User: The target is D-lactate dehydratase from Dikarya.

Target sequence: MPRVLFVFTSANKTLTGSPTGWWMSEAAHPHYILHGKVDVDFASPKGPNPPVDEASTREPIDEESARFWKDPEVKEKLASVRKLSDIDSSDYDAVFYVGGHGPMLDLATDLDNIKLANAFFRSGKITSAVCHGPGALVGVTDASGKSIFAGRNVTGLSNTEEVIFDGVGRIPFLLEDRIKELGGRYSKGADFTTHVVVDGNVITGQNPTSALAVGHAILKALN

Starting binder: SAEERREAILEEILEATQELQLAFLEADAIGAGIEEDAEIDAFADEVEEMIDEAEASMTPQERLIMSQMRRLIRRQRRRMRRRHQ

Folding the sequences together gives this model.
């Protein structure tokens, strides 16, 4: 059975000290698309109990997110999350970066993450992310040192969506801008509508609304 | 369709919220006075009213987005008011 690694941020505060973390629906939606069809494991830079963004755990909340947050199996997996330094990419067929502001704060510059993601990308395995999750990939390169984004069709949280999420000044860079600076062929749909880009083994989704479709794209790519 | 109408309403509110946020950021950067802040505060009232009127007709995901817009607006209004204390 294929194995997929979900990578969660370990960051719980923005640059200004405000609470943050990973975004609930961006884990829950892909999880229930994949659960029972592939093996899903969790990892984070610091391991156990990666910090959820509390704003994403409260009403208004969709049914899948509410189920995920209360699921005893999910609670146990989050409590036993492995550190990225303990992960061997050869054990997995795909990696998926859960969004929220957190990835921009730790994963973007985390050397264990960059080493791990390079291994997934360079071996031709599915490398995927949604919302701010592509921020975890800004340091990722091929064997020649060329950015994962260079010349590739990709998306991620847009600058206008970042305004709504109140991220300007709280994160070290704007994701859309950084993707373009790295040579990515960035595209977006309307704010908070579904937009997913598949370019070879790289799958990116624009925003939280896109997380479900990213889950479907990962599953399709594994079949 | 009803879905197309909801999407259009959400888009209008998003654009207004983005315009309002740019106004907050500009006023903060130049150290705007009480009169300019009052105009921004009135615009914030209009946008919050748009959110309140539309919220009941939206999906749960759309309401979550609206809650983020409301939090943004209220945070910026508090920051603006503190500038004059």
């Amino acid at each position: 059975m294929p194995r997929v690694l979900f990578v969660f941020t370990s960051a719980n505060k923005t640059l200004t000290g405000s609470p943050t973390g990973w975004w609930m629906s961006e884990a829950a939606h892909p999880h229930y698309i994949l659960h029972g069809k592939v093996d899903v494991d969790f990892a984070s830079p610091k391991g156990p109990n990666p910090p959820v963004d509390e704003a994403s755990t409260r009403e208004p909340i969709d049914e899948e997110s509410a189920r995920f947050w209360k699921d005893p199996e999910v609670k146990e997996k989050l409590a036993s999350v492995r550190k990225l330094s303990d992960i061997d990419s050869s054990d997995y067929d795909a990696v998926f970066y859960v969004g929220g502001h957190g990835p921009m704060l730790d994963l973007a510059t985390d050397l264990d993450n960059i080493k791990l993601a390079n291994a997934f990308f360079r071996s031709g395995k599915i490398t995927s992310a949604v919302c701010h999750g592509p921020g975890a990939l800004v340091g990722v390169t091929d064997a020649s040192g060329k950015s994962i984004f260079a010349g590739r069709n990709v998306t991620g949280l847009s600058n206008t969506e970042e305004v709504i999420f109140d991220g300007v000044g709280r994160i070290p860079f704007l994701l859309e801008d950084r993707i373009k600076e790295l040579g990515g062929r960035y595209s977006k749909g309307a704010d908070f509508t579904t937009h997913v880009v598949v370019d070879g083994n790289v799958i990116t989704g624009q925003n939280p609304t896109s997380a479900l479709a990213v889950g479907h794209a990962i599953l399709k790519a594994l079949n | 369709s009803a879905e197309e109408r909801r999407e259009a309403i959400l888009e209008e509110i998003l654009e207004a919220t983005q315009e309002l946020q740019l106004a907050f950021l500009e006023a903060d950067a130049i150290g705007a006075g009480i009169e300019e802040d009052a105009e921004i505060d009135a615009f914030a009232d209009e946008v919050e009213e748009m959110i309140d009127e539309a919220e009941a007709s939206m999906t749960p995901q759309e309401r979550l987005i609206m809650s983020q817009m409301r939090r943004l607006i209220r945070r910026q209004r508090r920051r603006m008011r503190r500038r004059h204390q």

Reply: All structures and binding changes here are computed from predicted interfaces, not measured.

User: What does Q61Y+Q76I do? Binder Gln61 only grazes target Pro208 and Thr209, and Gln76 grazes target Asp166.

Reply: The calculation disfavors this mutant, so the start remains the working design. No reliable pose emerges, and neither substitution can be blamed alone.

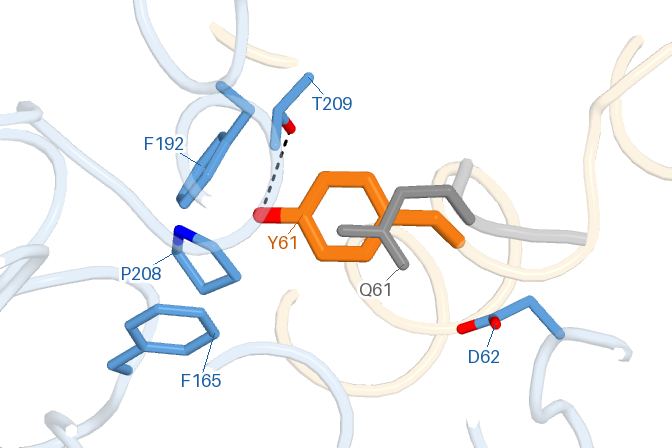
Q61Y, with the old side chain gray, the new one orange, and target residues including Pro208 and Thr209 blue. Here and below, any dashes link polar atoms that lie close in one sampled model; some don't hold up in repeat predictions, and the text doesn't count them.

User: And Q18W+Q76T? Besides Gln76, this changes binder Gln18, which lies against target Thr160 and Ile164 and hydrogen-bonds to Asp191 and the Thr160 backbone.

Reply: It is strongly disfavored, with no dependable pose. Tryptophan may be too bulky here, though Q76T could contribute.

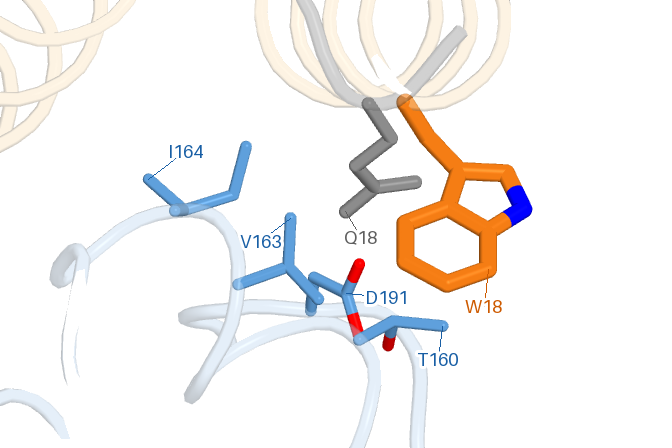
Q18W beside target Thr160, Val163, Ile164 and Asp191.

User: What about R75K? Binder Arg75, on helix 3, forms a salt bridge with target Asp166 near the positively charged target Arg170.

Reply: This mutant is favored and becomes the working design. Lysine keeps both the bridge and the like-charged neighbor, so the contacts do not explain the gain.

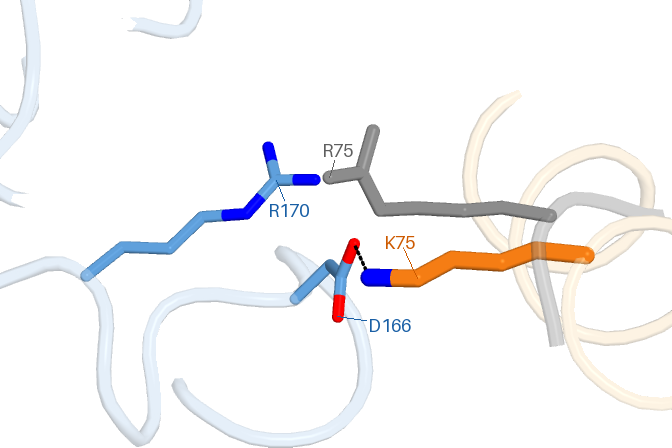
R75K beside target Asp166 and Arg170.

User: Binder Arg63 rests on target Pro60. How does R63M fare?

Reply: It is disfavored and dropped. Methionine still meets that proline, and binder Leu72 gains contact with target Ile164, leaving the cause unclear.

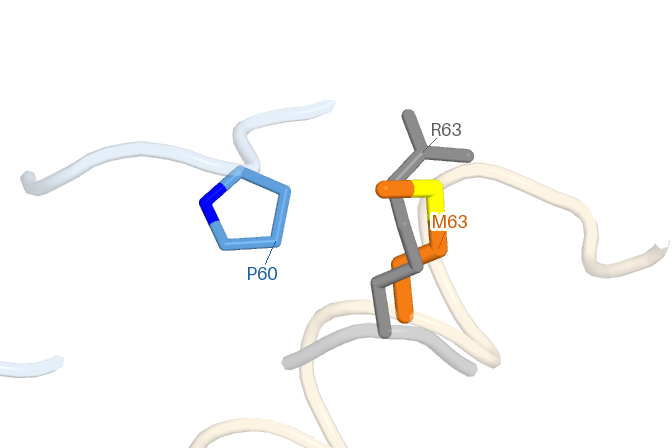
R63M beside target Pro60.

User: What about L72F, where binder Leu72 touches target Val163 and Asp166?

Reply: The calculation strongly disfavors it and cannot place the binder with confidence. There is probably too little room for an aromatic ring.

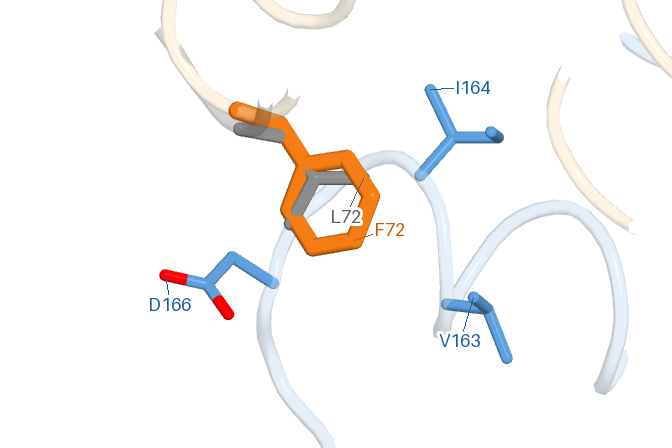
L72F with target Val163, Ile164 and Asp166.

User: And K75Y, replacing the binder lysine that pairs with target Asp166?

Reply: That is heavily disfavored too, and its pose is uncertain. Unlike lysine or arginine, tyrosine offers the aspartate no positive charge, which may explain the loss.

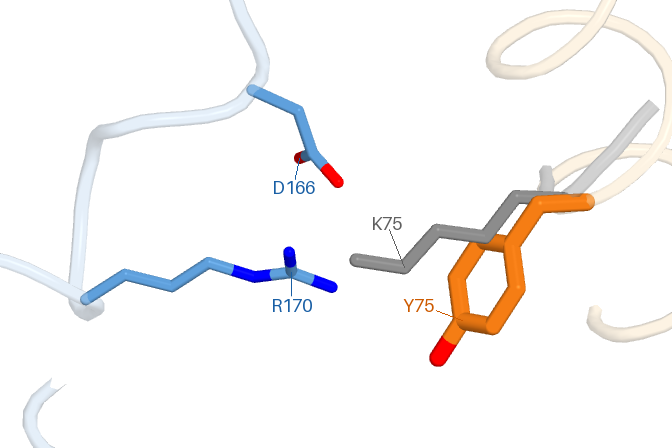
K75Y laid onto the earlier design's pose, near target Asp166 and Arg170.

User: Binder Ile65, on helix 3, sits against target Phe192. What does I65F do?

Reply: It is disfavored by a wide margin, with no trustworthy pose. Phenylalanine is also hydrophobic, so size and shape likely matter here.

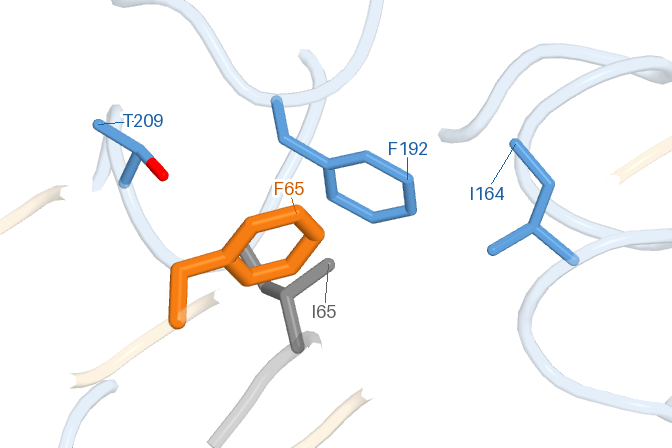
I65F with target Ile164, Phe192 and Thr209.

User: How about I30T? Binder Ile30, on helix 1, makes no consistent target contact.

Reply: The calculation is essentially indifferent, and Ile30 stays. Threonine makes no lasting contact either, as expected away from the interface.

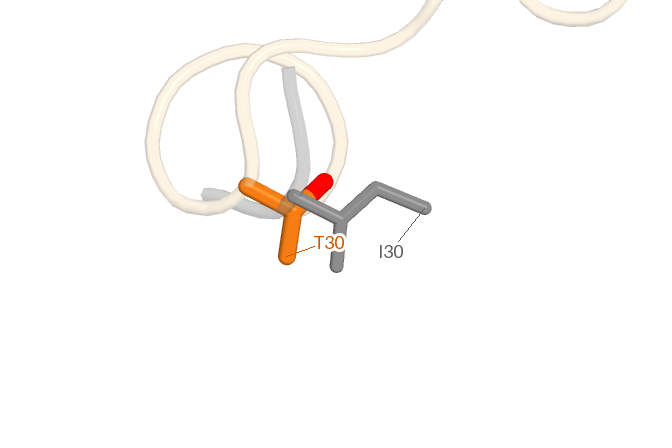
I30T, with no target residue near enough to draw.

User: What if I65W replaces the binder isoleucine on target Phe192?

Reply: The mutant is strongly disfavored. Tryptophan reaches target Phe165, Phe192 and Pro208 and hydrogen-bonds to Thr209. Despite some added packing elsewhere, binder Gln18 loses its bond to target Thr160, Leu64 leaves target Trp23, and Lys75 loses its salt bridge. Binder Arg71 also approaches the like-charged target Arg58. The large ring seems to gain local contacts at the expense of the wider fit.

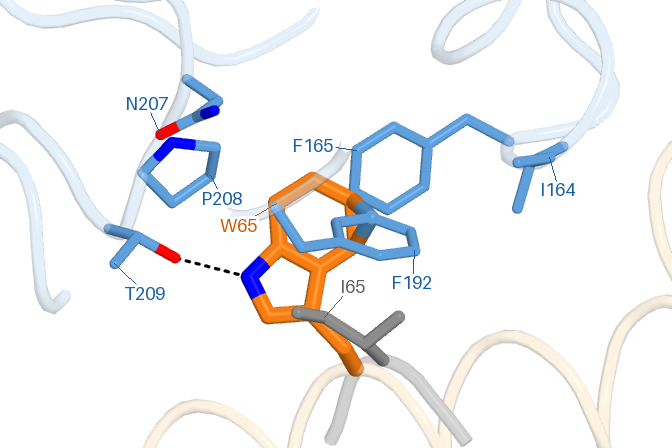
I65W among target residues including Phe165, Phe192, Pro208 and Thr209.

User: Binder Leu64 leans on target Trp23. What happens with L64Q?

Reply: The calculation favors it, so it joins R75K in the working design. Gln64 hydrogen-bonds to the backbone of target Ser56. Binder Gln21 now touches target Ile164 and bonds to its backbone, while Leu22 meets target Val163. These gains may outweigh losing binder Thr17's contact with target Ile164, Gln18's bond to target Thr160, and the Lys75 salt bridge.

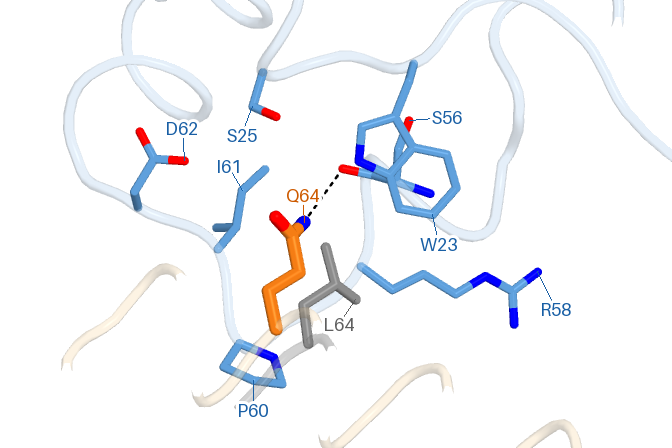
L64Q with target residues including Trp23, Ser56 and Pro60.

User: And L72A+K75R? Binder Leu72 now touches target Phe165 and Asp166, while Lys75 sits near target Arg170.

Reply: The pair is favored, and both carry forward. Ala72 keeps leucine's partners, and Arg75 restores the bridge to target Asp166 while lying against Arg170. Binder Thr17 regains target Ile164, and Gln64 trades target Ser56 for contact with Trp23 and a bond to the target's Pro60 backbone. A smaller residue at 72 may let helix 3 settle better, but the two effects cannot be separated.

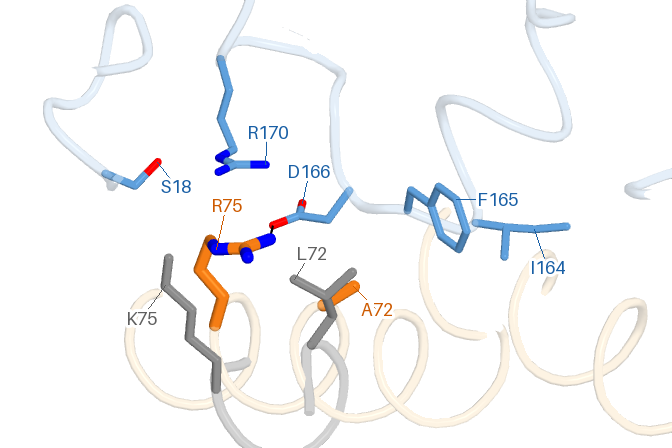
L72A+K75R with target residues including Phe165, Asp166 and Arg170.

User: What about E11Q+Q18L on helix 1? Binder Glu11 has no stable contact, and Gln18 touches target Thr160 and Ile164.

Reply: This mutant is favored and takes over as the working design. Gln11 hydrogen-bonds to the backbone of target Asp191, and Leu18 adds target Val163 to the old contacts. Removing a negative charge near an aspartate could help, as could putting a medium-sized hydrophobic side chain on a largely nonpolar patch.

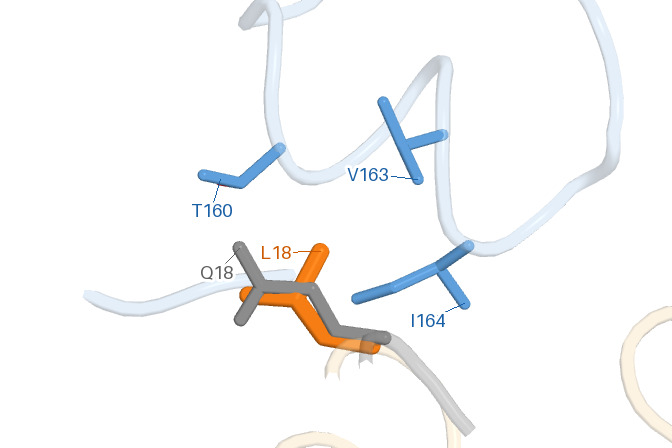
Q18L with target Thr160, Val163 and Ile164.

User: How does L14M+A72G fare? Binder Leu14 contacts target Ile164, Asp191 and Phe192, and Ala72 contacts target Phe165 and Asp166.

Reply: It comes out about even and is not kept. Met14 holds on to target Ile164 and Phe192, Gly72 only brushes Asp166, and binder Gln21 loses target Ile164. The thinner contacts do not explain the tie.

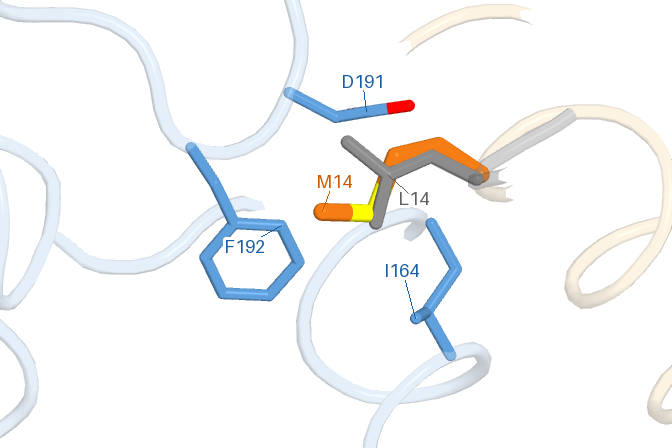
L14M with target Ile164, Asp191 and Phe192.

User: And P60L+I65D? The binder's own Pro60 touches target Asp62, and Ile65 now lies against target Phe165 and Phe192.

Reply: The calculation sharply disfavors it. The binder adopts a different pose, with Leu60 making no persistent contact and Asp65 bonding to the backbone of target Asp191, close to its negative charge. A carboxylate probably suits the aromatic patch poorly, though P60L may share the blame.

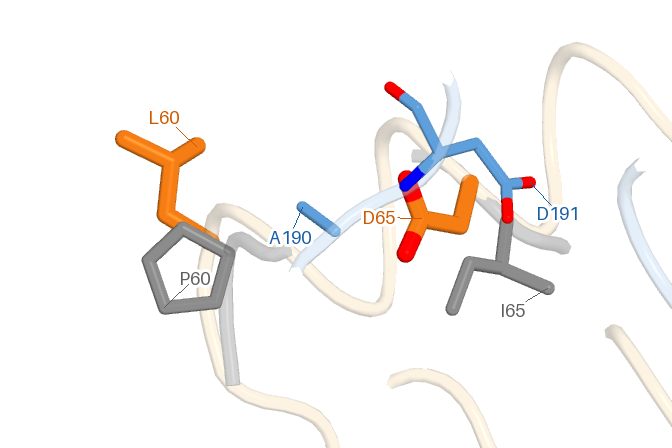
P60L+I65D near target Ala190 and Asp191, with the old binder laid onto the new pose.

User: What does Q21I+I65N do? Binder Gln21 touches target Val163 and Ile164, and Ile65 has the same two phenylalanines as partners.

Reply: It is disfavored and set aside. Ile21 keeps only Val163, and Asn65 leaves the phenylalanines to hydrogen-bond with target Thr209. Binder Gln61 and Arg71 pick up target Thr209 and Ala55, respectively, but Gln11 and Thr17 lose their partners. Lost hydrophobic packing at 65 is a plausible cause, though Q21I may matter too.

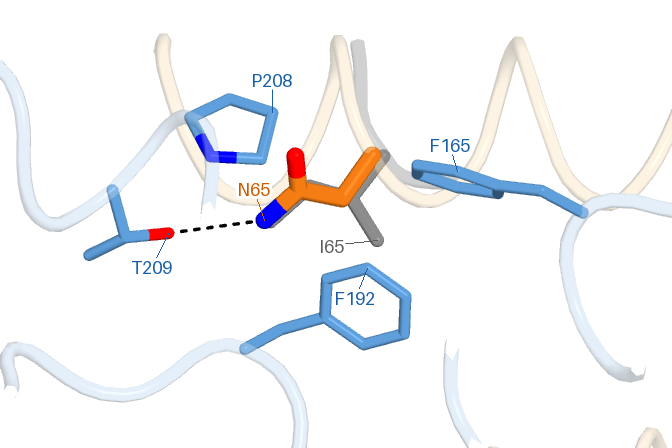
I65N with target Phe165, Phe192, Pro208 and Thr209.

User: Which design ranks highest overall?

Reply: The one carrying E11Q+Q18L+L64Q+A72 in place of Leu72, with position 75 back to arginine. It is strongly favored over the start, and its interface is confidently predicted.

Final sequence: SAEERREAILQEILEATLELQLAFLEADAIGAGIEEDAEIDAFADEVEEMIDEAEASMTPQERQIMSQMRRAIRRQRRRMRRRHQ

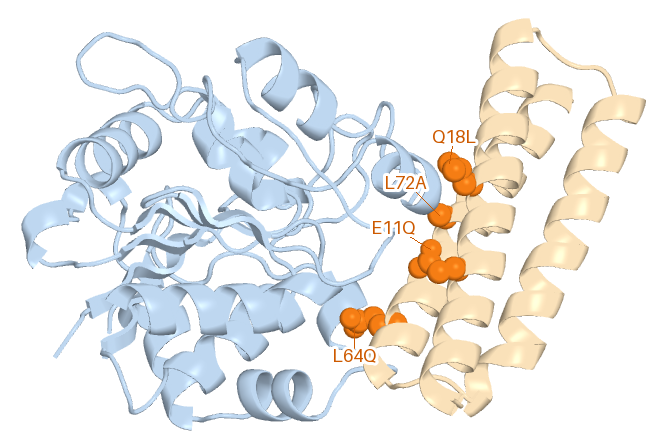
The final complex, with the target pale blue, the binder pale orange, and side chains that differ from the start as orange spheres.

User: What does this target want from a binder?

Reply: The predictions favor aliphatic side chains over target Val163, Ile164, Phe165 and Phe192, supplied by binder Leu14, Leu18, Leu22, Ile65 and Met69. Around that patch they favor neutral polar groups, with binder Gln64 and Gln68 at target Trp23 and Gln11 at target Asp191. Near target Asp166, they prefer a small residue at binder position 72 and a positive charge at 75. Support for the substitutions kept at 11, 18 and 72 comes only from paired changes.

They argue against aromatic rings at binder positions 65, 72 and 75 and, less certainly, against tryptophan at 18 or a polar or acidic residue at 65.